Side-chain edits in a nanobody designed against precorrin-2 dehydrogenase

The target was precorrin-2 dehydrogenase from Eubacterium cellulosolvens.

Target sequence: MTQKPAFPVFLDLSEKKVVVIGGGDLAQKRVSSLLDFAGAIQVISPSVTKELEELAEKGRIGWLRQEYERDRILDADLVLACTDDPSVNNDAYVACKCLGILVNNCSDAKKCDFHFPEVLHRDRLVVGIFDGEQDRTENGALSEKIKGALEAGGH

Starting nanobody, numbered sequentially along the chain: QVQLVESGGSLVQPGGSLRLSCAASGRTSLIFTTGWFRQAPGKEREFVAAINVVLGSTNYADSAKGRFTLSRDNTKNTVYLQMNSLKPDDTAVYYCAATRRWTPTTEEEEYDYWGQGTQVTVSS

Backbone model:
């Protein structure tokens, strides 16, 4: 059965809680992209990058310094399973499906209810770029071309 | 949207005790810190105490240390302020407040949600 393509929407996340499981570079990237949008962000990981630690110290995000546990995602609106252990990510995915929580499992593209586009800001304009045939290198190149077009058109 | 309702304010004699409650409803998952502030007649509102409702870590004003204790019941989305050894100077309207900040901040402008207040009166 061929999976239908993701439908692009802009969501109001200002009253939503996002729980991020994991504290590595991918978790940092996702948190950084959500900071100006999500109502609350909580990271669950025994350790995090320095940038994430600084965000927590400033009170911009919550950091629960522990391993993932299913009881810690019950109040999430969205979950990102971003650990380096695919079995932990899959357990979070299964728990979210049972609970009706939207989940992105970074270990398995087929186990994602939503995806992260490349997001470009220009004044009040927000552009999201999602390439369903993703190659991170190719997606970055397309994003740079689109950025260039926006700069040329917007002065 | 978060709503906060304080209860437990009463008239007590000096040396007495009261327990204030702050019940939260609505999108309580957005709240990391709950605090108590008070305002005596003719005075500015001042910080009393705050608790991180996830970790249980606390911050107390000097006037509260040793006499007041915060606790929480996350199953009821409620924070409690146990006030012991009450003095006439503790007479005030006590306000519950909540914030998305992770740390128990003393700055009232950092609190996003406020209750209506509950009156505590300590008189002989």
């Amino acid at each position: 059965m061929t999976q239908k393509p993701a439908f692009p929407v802009f969501l109001d996340l200002s009253e939503k809680k996002v729980v991020v499981i994991g504290g590595g570079d991918l978790a940092q990237k996702r948190v950084s992209s959500l900071l100006d949008f999500a109502g609350a962000i909580q990271v669950i990981s025994p350790s995090v990058t320095k940038e994430l630690e600084e965000l927590a110290e400033k009170g911009r995000i919550g950091w629960l310094r522990q391993e993932y546990e299913r009881d810690r995602i019950l109040d999430a609106d969205l979950v990102l399973a971003c650990t380096d252990d695919p079995s932990v990510n899959n357990d979070a995915y299964v728990a979210c499906k049972c609970l009706g929580i939207l989940v992105n499992n970074c270990s398995d593209a087929k186990k994602c209810d939503f995806h992260f586009p490349e997001v470009l800001h220009r004044d009040r304009l927000v552009v999201g770029i999602f390439d369903g045939e993703q190659d991170r290198t190719e997606n970055g190149a397309l994003s740079e071309k689109i950025k260039g077009a926006l700069e040329a058109g917007g002065h | 949207q978060v709503q906060l309702v304080e209860s437990g304010g009463s008239l007590v004699q000096p040396g007495g005790s009261l327990r204030l409650s702050c019940a939260a409803s609505g999108r309580t998952s957005l709240i990391f810190t709950t605090g108590w502030f008070r305002q005596a007649p003719g005075k500015e509102r001042e910080f009393v105490a705050a608790i991180n409702v996830v970790l249980g870590s606390t911050n107390y004003a000097d006037s509260a240390k040793g006499r007041f204790t915060l606790s929480r019941d996350n199953t009821k989305n409620t924070v409690y302020l146990q006030m012991n050894s009450l003095k006439p100077d503790d007479t005030a309207v006590y306000y519950c407040a909540a914030t998305r900040r992770w740390t128990p901040t003393t700055e009232e402008e950092e609190y996003d949600y406020w209750g209506q207040g509950t009156q505590v009166t300590v008189s002989s």

All structures and outcomes below reflect a computational view of the interface, not laboratory measurements.

The first mutant carried R100L in the nanobody's CDR3. R100 had formed a salt bridge with target E15 and hydrogen bonds to the backbone of loop residues S14 and G39. Predicted affinity was severely compromised, and no reliable binding pose emerged. Leucine has neither a charge nor a side-chain hydrogen-bond donor, so it probably left these polar groups without a partner.

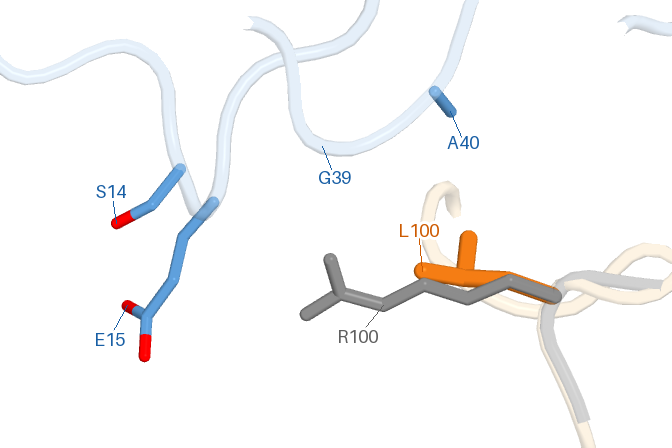
R100L near target S14, E15 and G39, with the old side chain in gray, the new one in orange and target residues in blue. Only one of the repeated predictions is pictured each time, with dashes for its possible hydrogen bonds; the text counts only contacts that most of the models share.

S29Y changed a CDR1 serine that lay against target D75. Binding was predicted to be poorer. The mutant could not be placed with confidence, perhaps because the aromatic ring was too bulky beside this acidic loop.

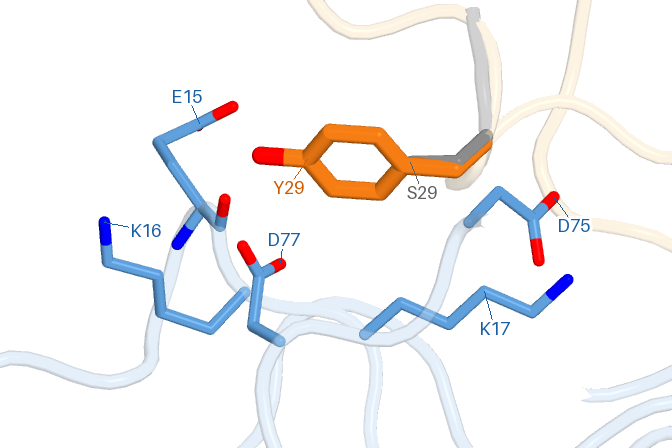
S29Y near target K17, D75 and D77, overlaid on the earlier pose.

The next mutant combined L30P, R100Y and Y113Q. In CDR1, L30 had packed against target E15, K16 and K17; in CDR3, R100 held the salt bridge and Y113 only grazed E15. The combination was computed to be highly unfavorable and gave no dependable pose. Proline may have distorted CDR1, and tyrosine cannot supply arginine's charge, but these effects were not separated.

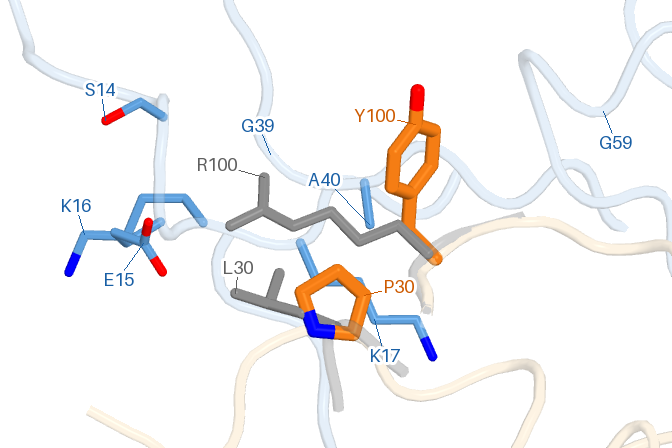
L30P and R100Y near target E15, K16, K17 and G39, overlaid on the earlier pose.

S29R, L55F and Y113D were made together. S29 had rested on target D75, while L55 in CDR2 and Y113 had brushed target L64 and E15, respectively. The modelled hold was much looser than the working design's, and the pose was uncertain. Arginine might have been too long for its site, or the new aspartate might have repelled E15.

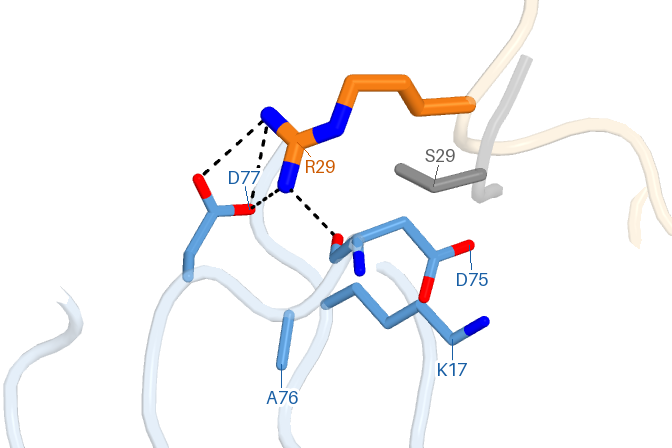
S29R near target K17, D75 and D77.

R100K and Y113H replaced the two nanobody residues that met target E15 from CDR3. Predicted affinity fell sharply, with no convincing pose. Lysine keeps the positive charge but lacks arginine's broad array of hydrogen-bond donors, a plausible cause, although Y113H may have contributed.

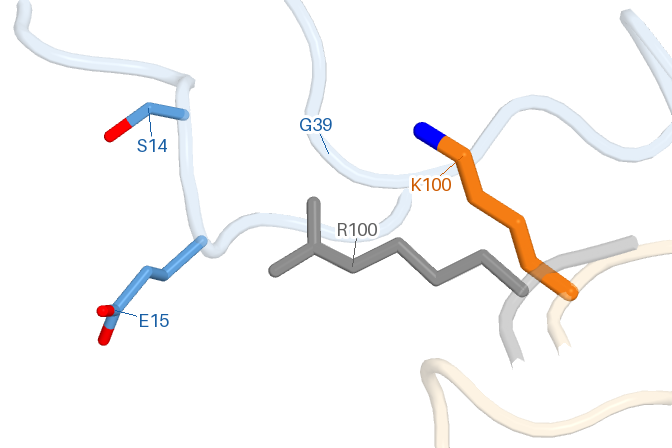
R100K near target S14, E15 and G39.

S29N again changed the serine beside target D75. Binding was predicted to be far better, and this mutant became the working design. N29 packed against target K17 and D75 and hydrogen-bonded to D77 and the D75 backbone. Its compact, neutral amide apparently reached partners that serine could not. In CDR3, W102 also gained packing and a backbone-to-backbone hydrogen bond with target G59.

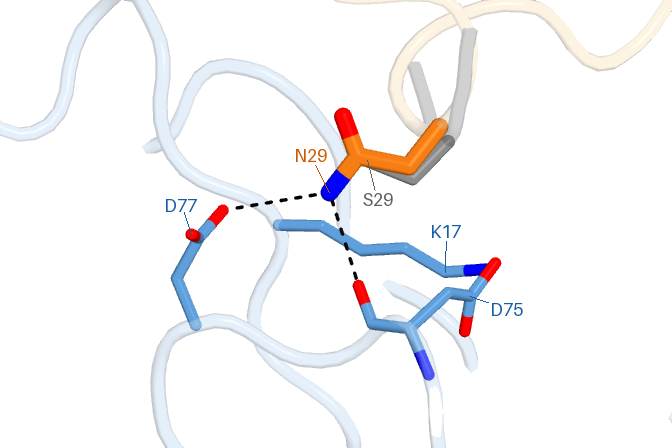
S29N near target K17, D75 and D77.

L30I, F32A and R100S followed as a set. L30 had contacted target E15, K16, K17 and G39, F32 in CDR1 had covered strand residues A40, I41 and G62, and R100 had bridged to E15. The set was computed to be unfavorable. I30 touched E15, K16 and A40, A32 made no lasting contact, and S100 kept only the hydrogen bond to G39. Nanobody R101 also came close to the like-charged target R60. The lost salt bridge and reduced packing may both have mattered.

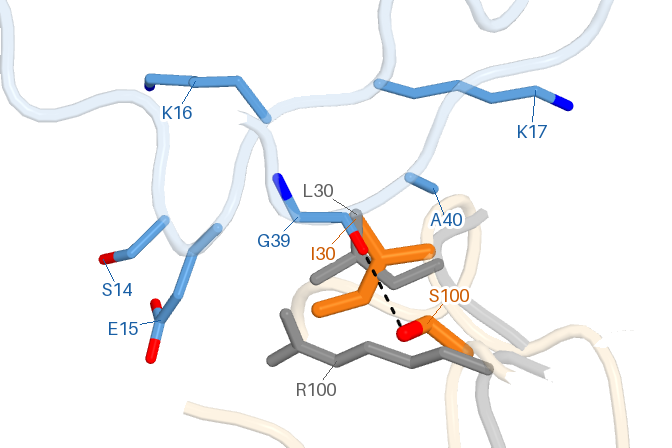
L30I and R100S near target E15, K16, G39 and A40.

N29D was paired with Y113N. N29 had hydrogen-bonded to target D75 and D77, whereas Y113 had only skimmed E15. The predicted grip was much looser than the working design's, and no trustworthy pose was found. Aspartate resembles asparagine in shape but would put a negative charge beside an acidic loop, a likely cause that was not tested alone.

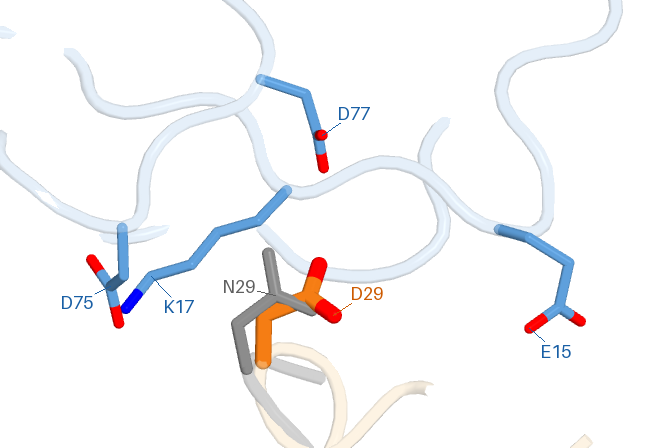
N29D near target K17, D75 and D77, overlaid on the earlier pose.

F32L replaced the ring lying on target A40, I41 and G62. Predicted affinity was badly compromised, and the mutant had no settled pose. A branched side chain may have fitted this shallow strand surface less well than a flat ring.

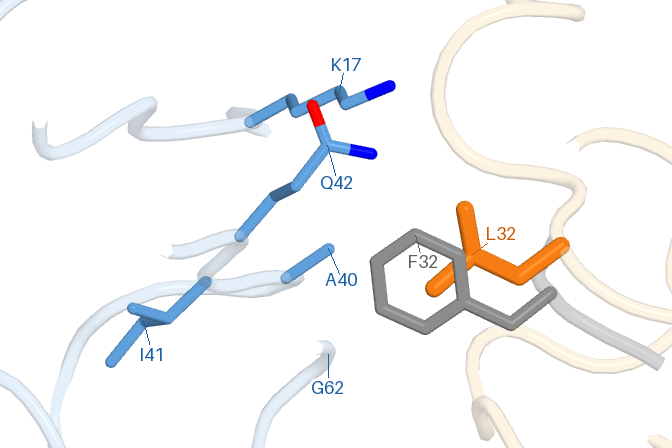
F32L near target A40, I41 and G62.

W102D changed the CDR3 tryptophan that spanned target G59, I61, G62 and W63 and shared a backbone hydrogen bond with G59. Binding was expected to be far poorer, and the nanobody could not be reliably positioned. Glycines leave the target backbone exposed for a broad ring to lie on, and a small, charged aspartate presumably could not provide that cover.

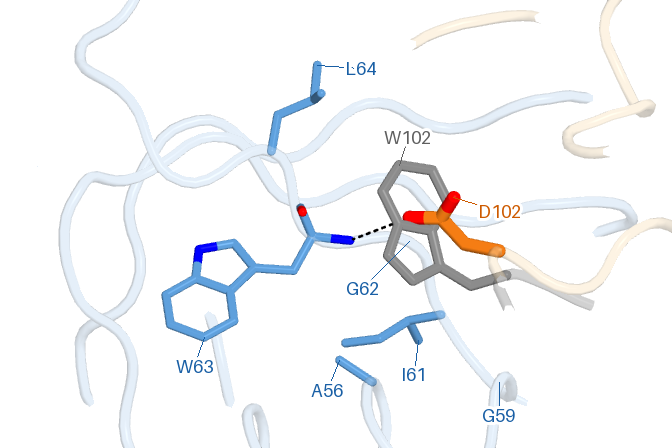
W102D near target G59, I61, G62 and W63.

L30Y and R100H altered the leucine against target E15 to K17 and G39, and the arginine bound to S14, E15 and G39. The pair was computed to be strongly unfavorable, leaving the pose unresolved. Tyrosine may have crowded the site, while histidine, shorter than arginine and mostly neutral, was unlikely to keep the salt bridge.

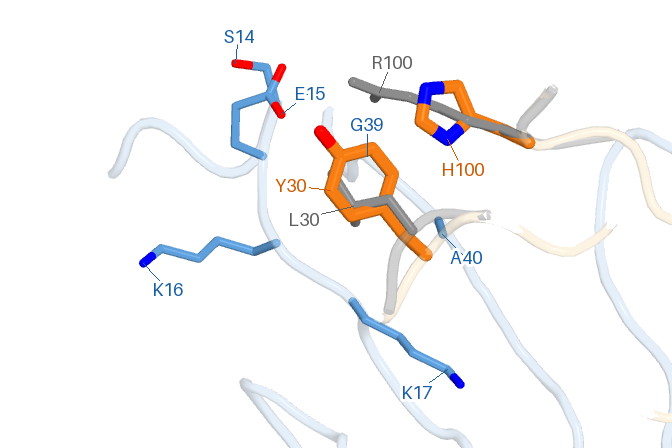
L30Y and R100H near target S14, E15, K17 and G39, overlaid on the earlier pose.

Another mutant combined F32A, T33V and R101I. F32 had packed on target A40, I41 and G62, T33 in CDR1 had no stable contact, and R101 in CDR3 had hydrogen-bonded to the backbone of target K58. The modelled hold was firmer, and all three edits entered the working design. A32 and V33 made no persistent contact, and I101 just reached target G59. L55 gained packing on target L64 and W102 traded target W63 for Q42, while R100 lost G39. These contacts did not readily explain the gain, though removing a positive charge near target K58 and R60 may have helped.

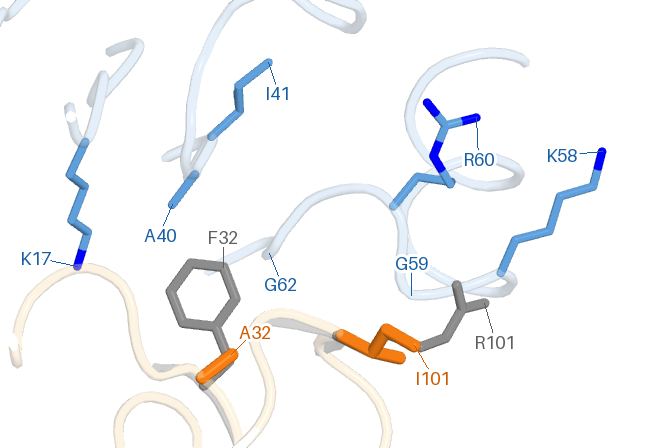
F32A and R101I near target A40, K58, G59, R60 and G62.

L55Y enlarged the CDR2 leucine now resting on target L64. Predicted affinity was reduced. Y55 nevertheless packed against target G62, W63 and L64 and hydrogen-bonded to the W63 backbone, so the contacts did not account for the loss.

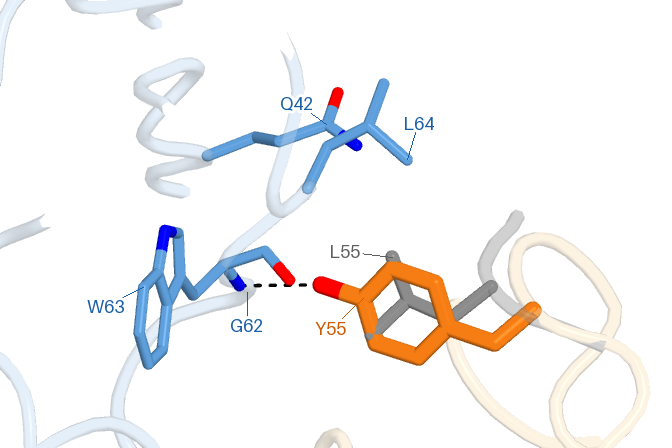
L55Y near target G62, W63 and L64.

L30A, R100H and W102S were introduced together. L30 had packed on target E15 to K17 and G39, R100 had bound S14 and E15, and W102 had covered Q42, G59, I61 and G62. Binding was predicted to be much poorer, without a credible pose. Shortening these side chains probably removed both nonpolar packing and charge pairing.

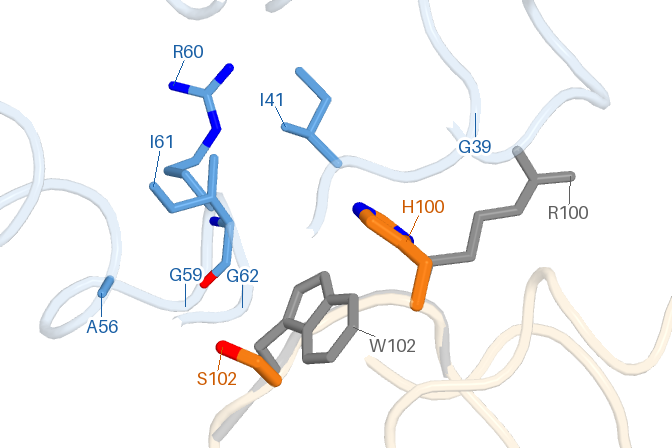
W102S and R100H near target G39, G59, I61 and G62, overlaid on the earlier pose.

A32F and P104L changed a CDR1 and a CDR3 residue, neither in regular contact with the target. The pair was computed to be favorable and was carried into the working design. The restored F32 packed on target A40, Q42 and G62, while L104 made no consistent contact. W102 returned from target Q42 to W63, and L55 no longer packed on L64. Renewed ring packing was a plausible source of the gain, but an indirect effect of P104L could not be excluded.

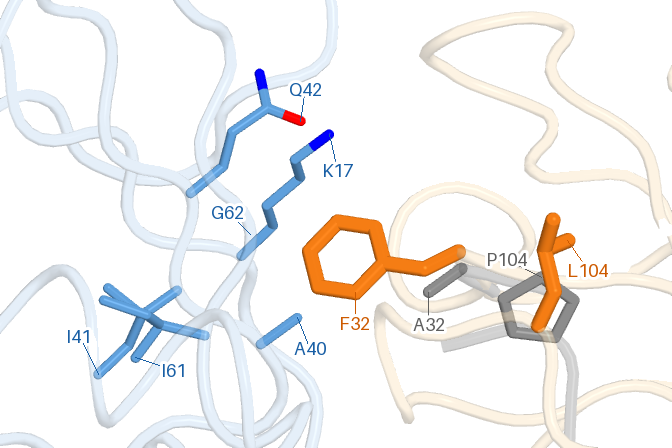
A32F and P104L, shown with target A40, Q42 and G62.

F32W and W102Y exchanged the rings that lay on target A40, Q42 and G62 and on G59, I61, G62 and W63, respectively. The predicted hold was far looser than the working design's. W32 kept Q42 and G62 but lost A40. Y102 lost W63, kept the G59 backbone bond, and added packing on target R60 and a hydrogen bond to the I41 backbone. The neighboring rings may have fitted less well with their sizes reversed.

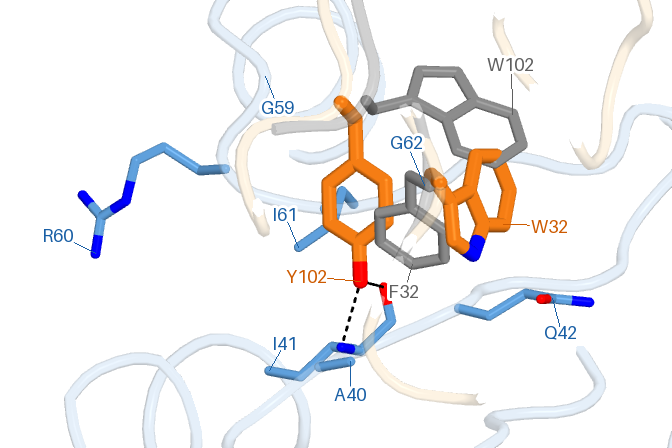
W102Y and F32W near target A40, I41, Q42, G59 and G62.

F32W was also made alone, replacing the phenylalanine on target A40, Q42 and G62. Predicted affinity was again severely compromised. W32 retained those contacts and added target I41 and I61, so lost contacts were not the explanation; the larger ring may have strained the fit. This edit could have sufficed for the preceding loss, leaving the effect of W102Y unknown.

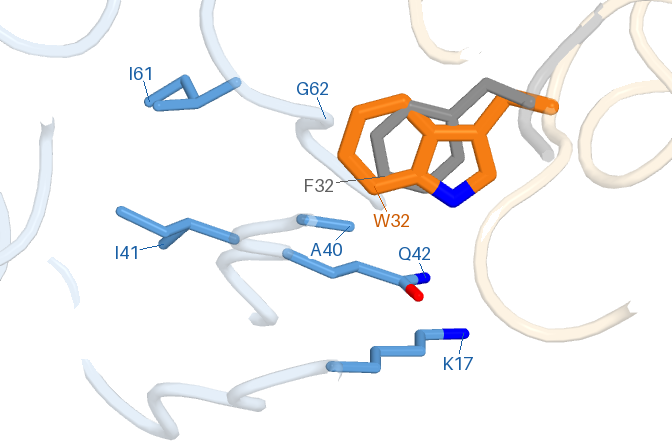
F32W near target A40, I41, Q42, I61 and G62.

The best design differed from the start by S29N, T33V, R101I and P104L. It was predicted to bind far better, with a confidently modelled interface.

Final sequence: QVQLVESGGSLVQPGGSLRLSCAASGRTNLIFVTGWFRQAPGKEREFVAAINVVLGSTNYADSAKGRFTLSRDNTKNTVYLQMNSLKPDDTAVYYCAATRIWTLTTEEEEYDYWGQGTQVTVSS

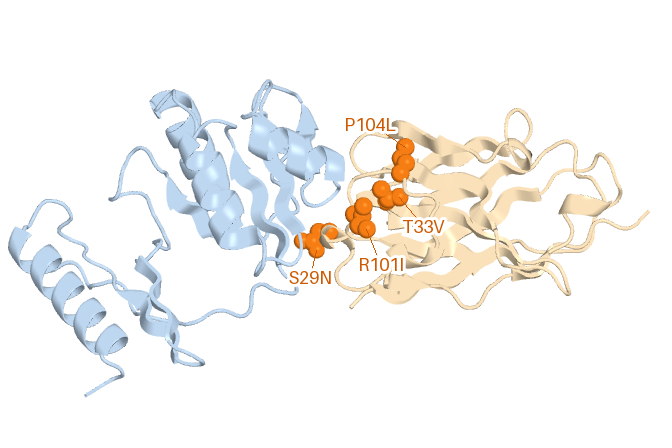
The final complex, with the target in pale blue, the nanobody in pale orange and the changed side chains as orange spheres.

Overall, the predictions favored polar partners for the target's acidic loops and closely fitted rings on its strands. These were a small, neutral amide at nanobody position 29 for target D75 and D77, arginine at 100 for E15 and the nearby backbone, phenylalanine at 32 on A40, Q42 and G62, and tryptophan at 102 across G59 to W63. R27, never edited, paired with target D77 and the E15 backbone. L30 packed along target E15 to K17, though it was only ever changed alongside other residues. V33, I101 and L104 appeared in improved mutants without individual proof of benefit.

The predictions argued against replacing R100 or W102, against tyrosine at 29 or 55, and, less certainly, against a charge at 29. At position 32, leucine and tryptophan were strongly disfavored, although alanine was tolerated in one combination. Additional contacts alone did not ensure better predicted binding.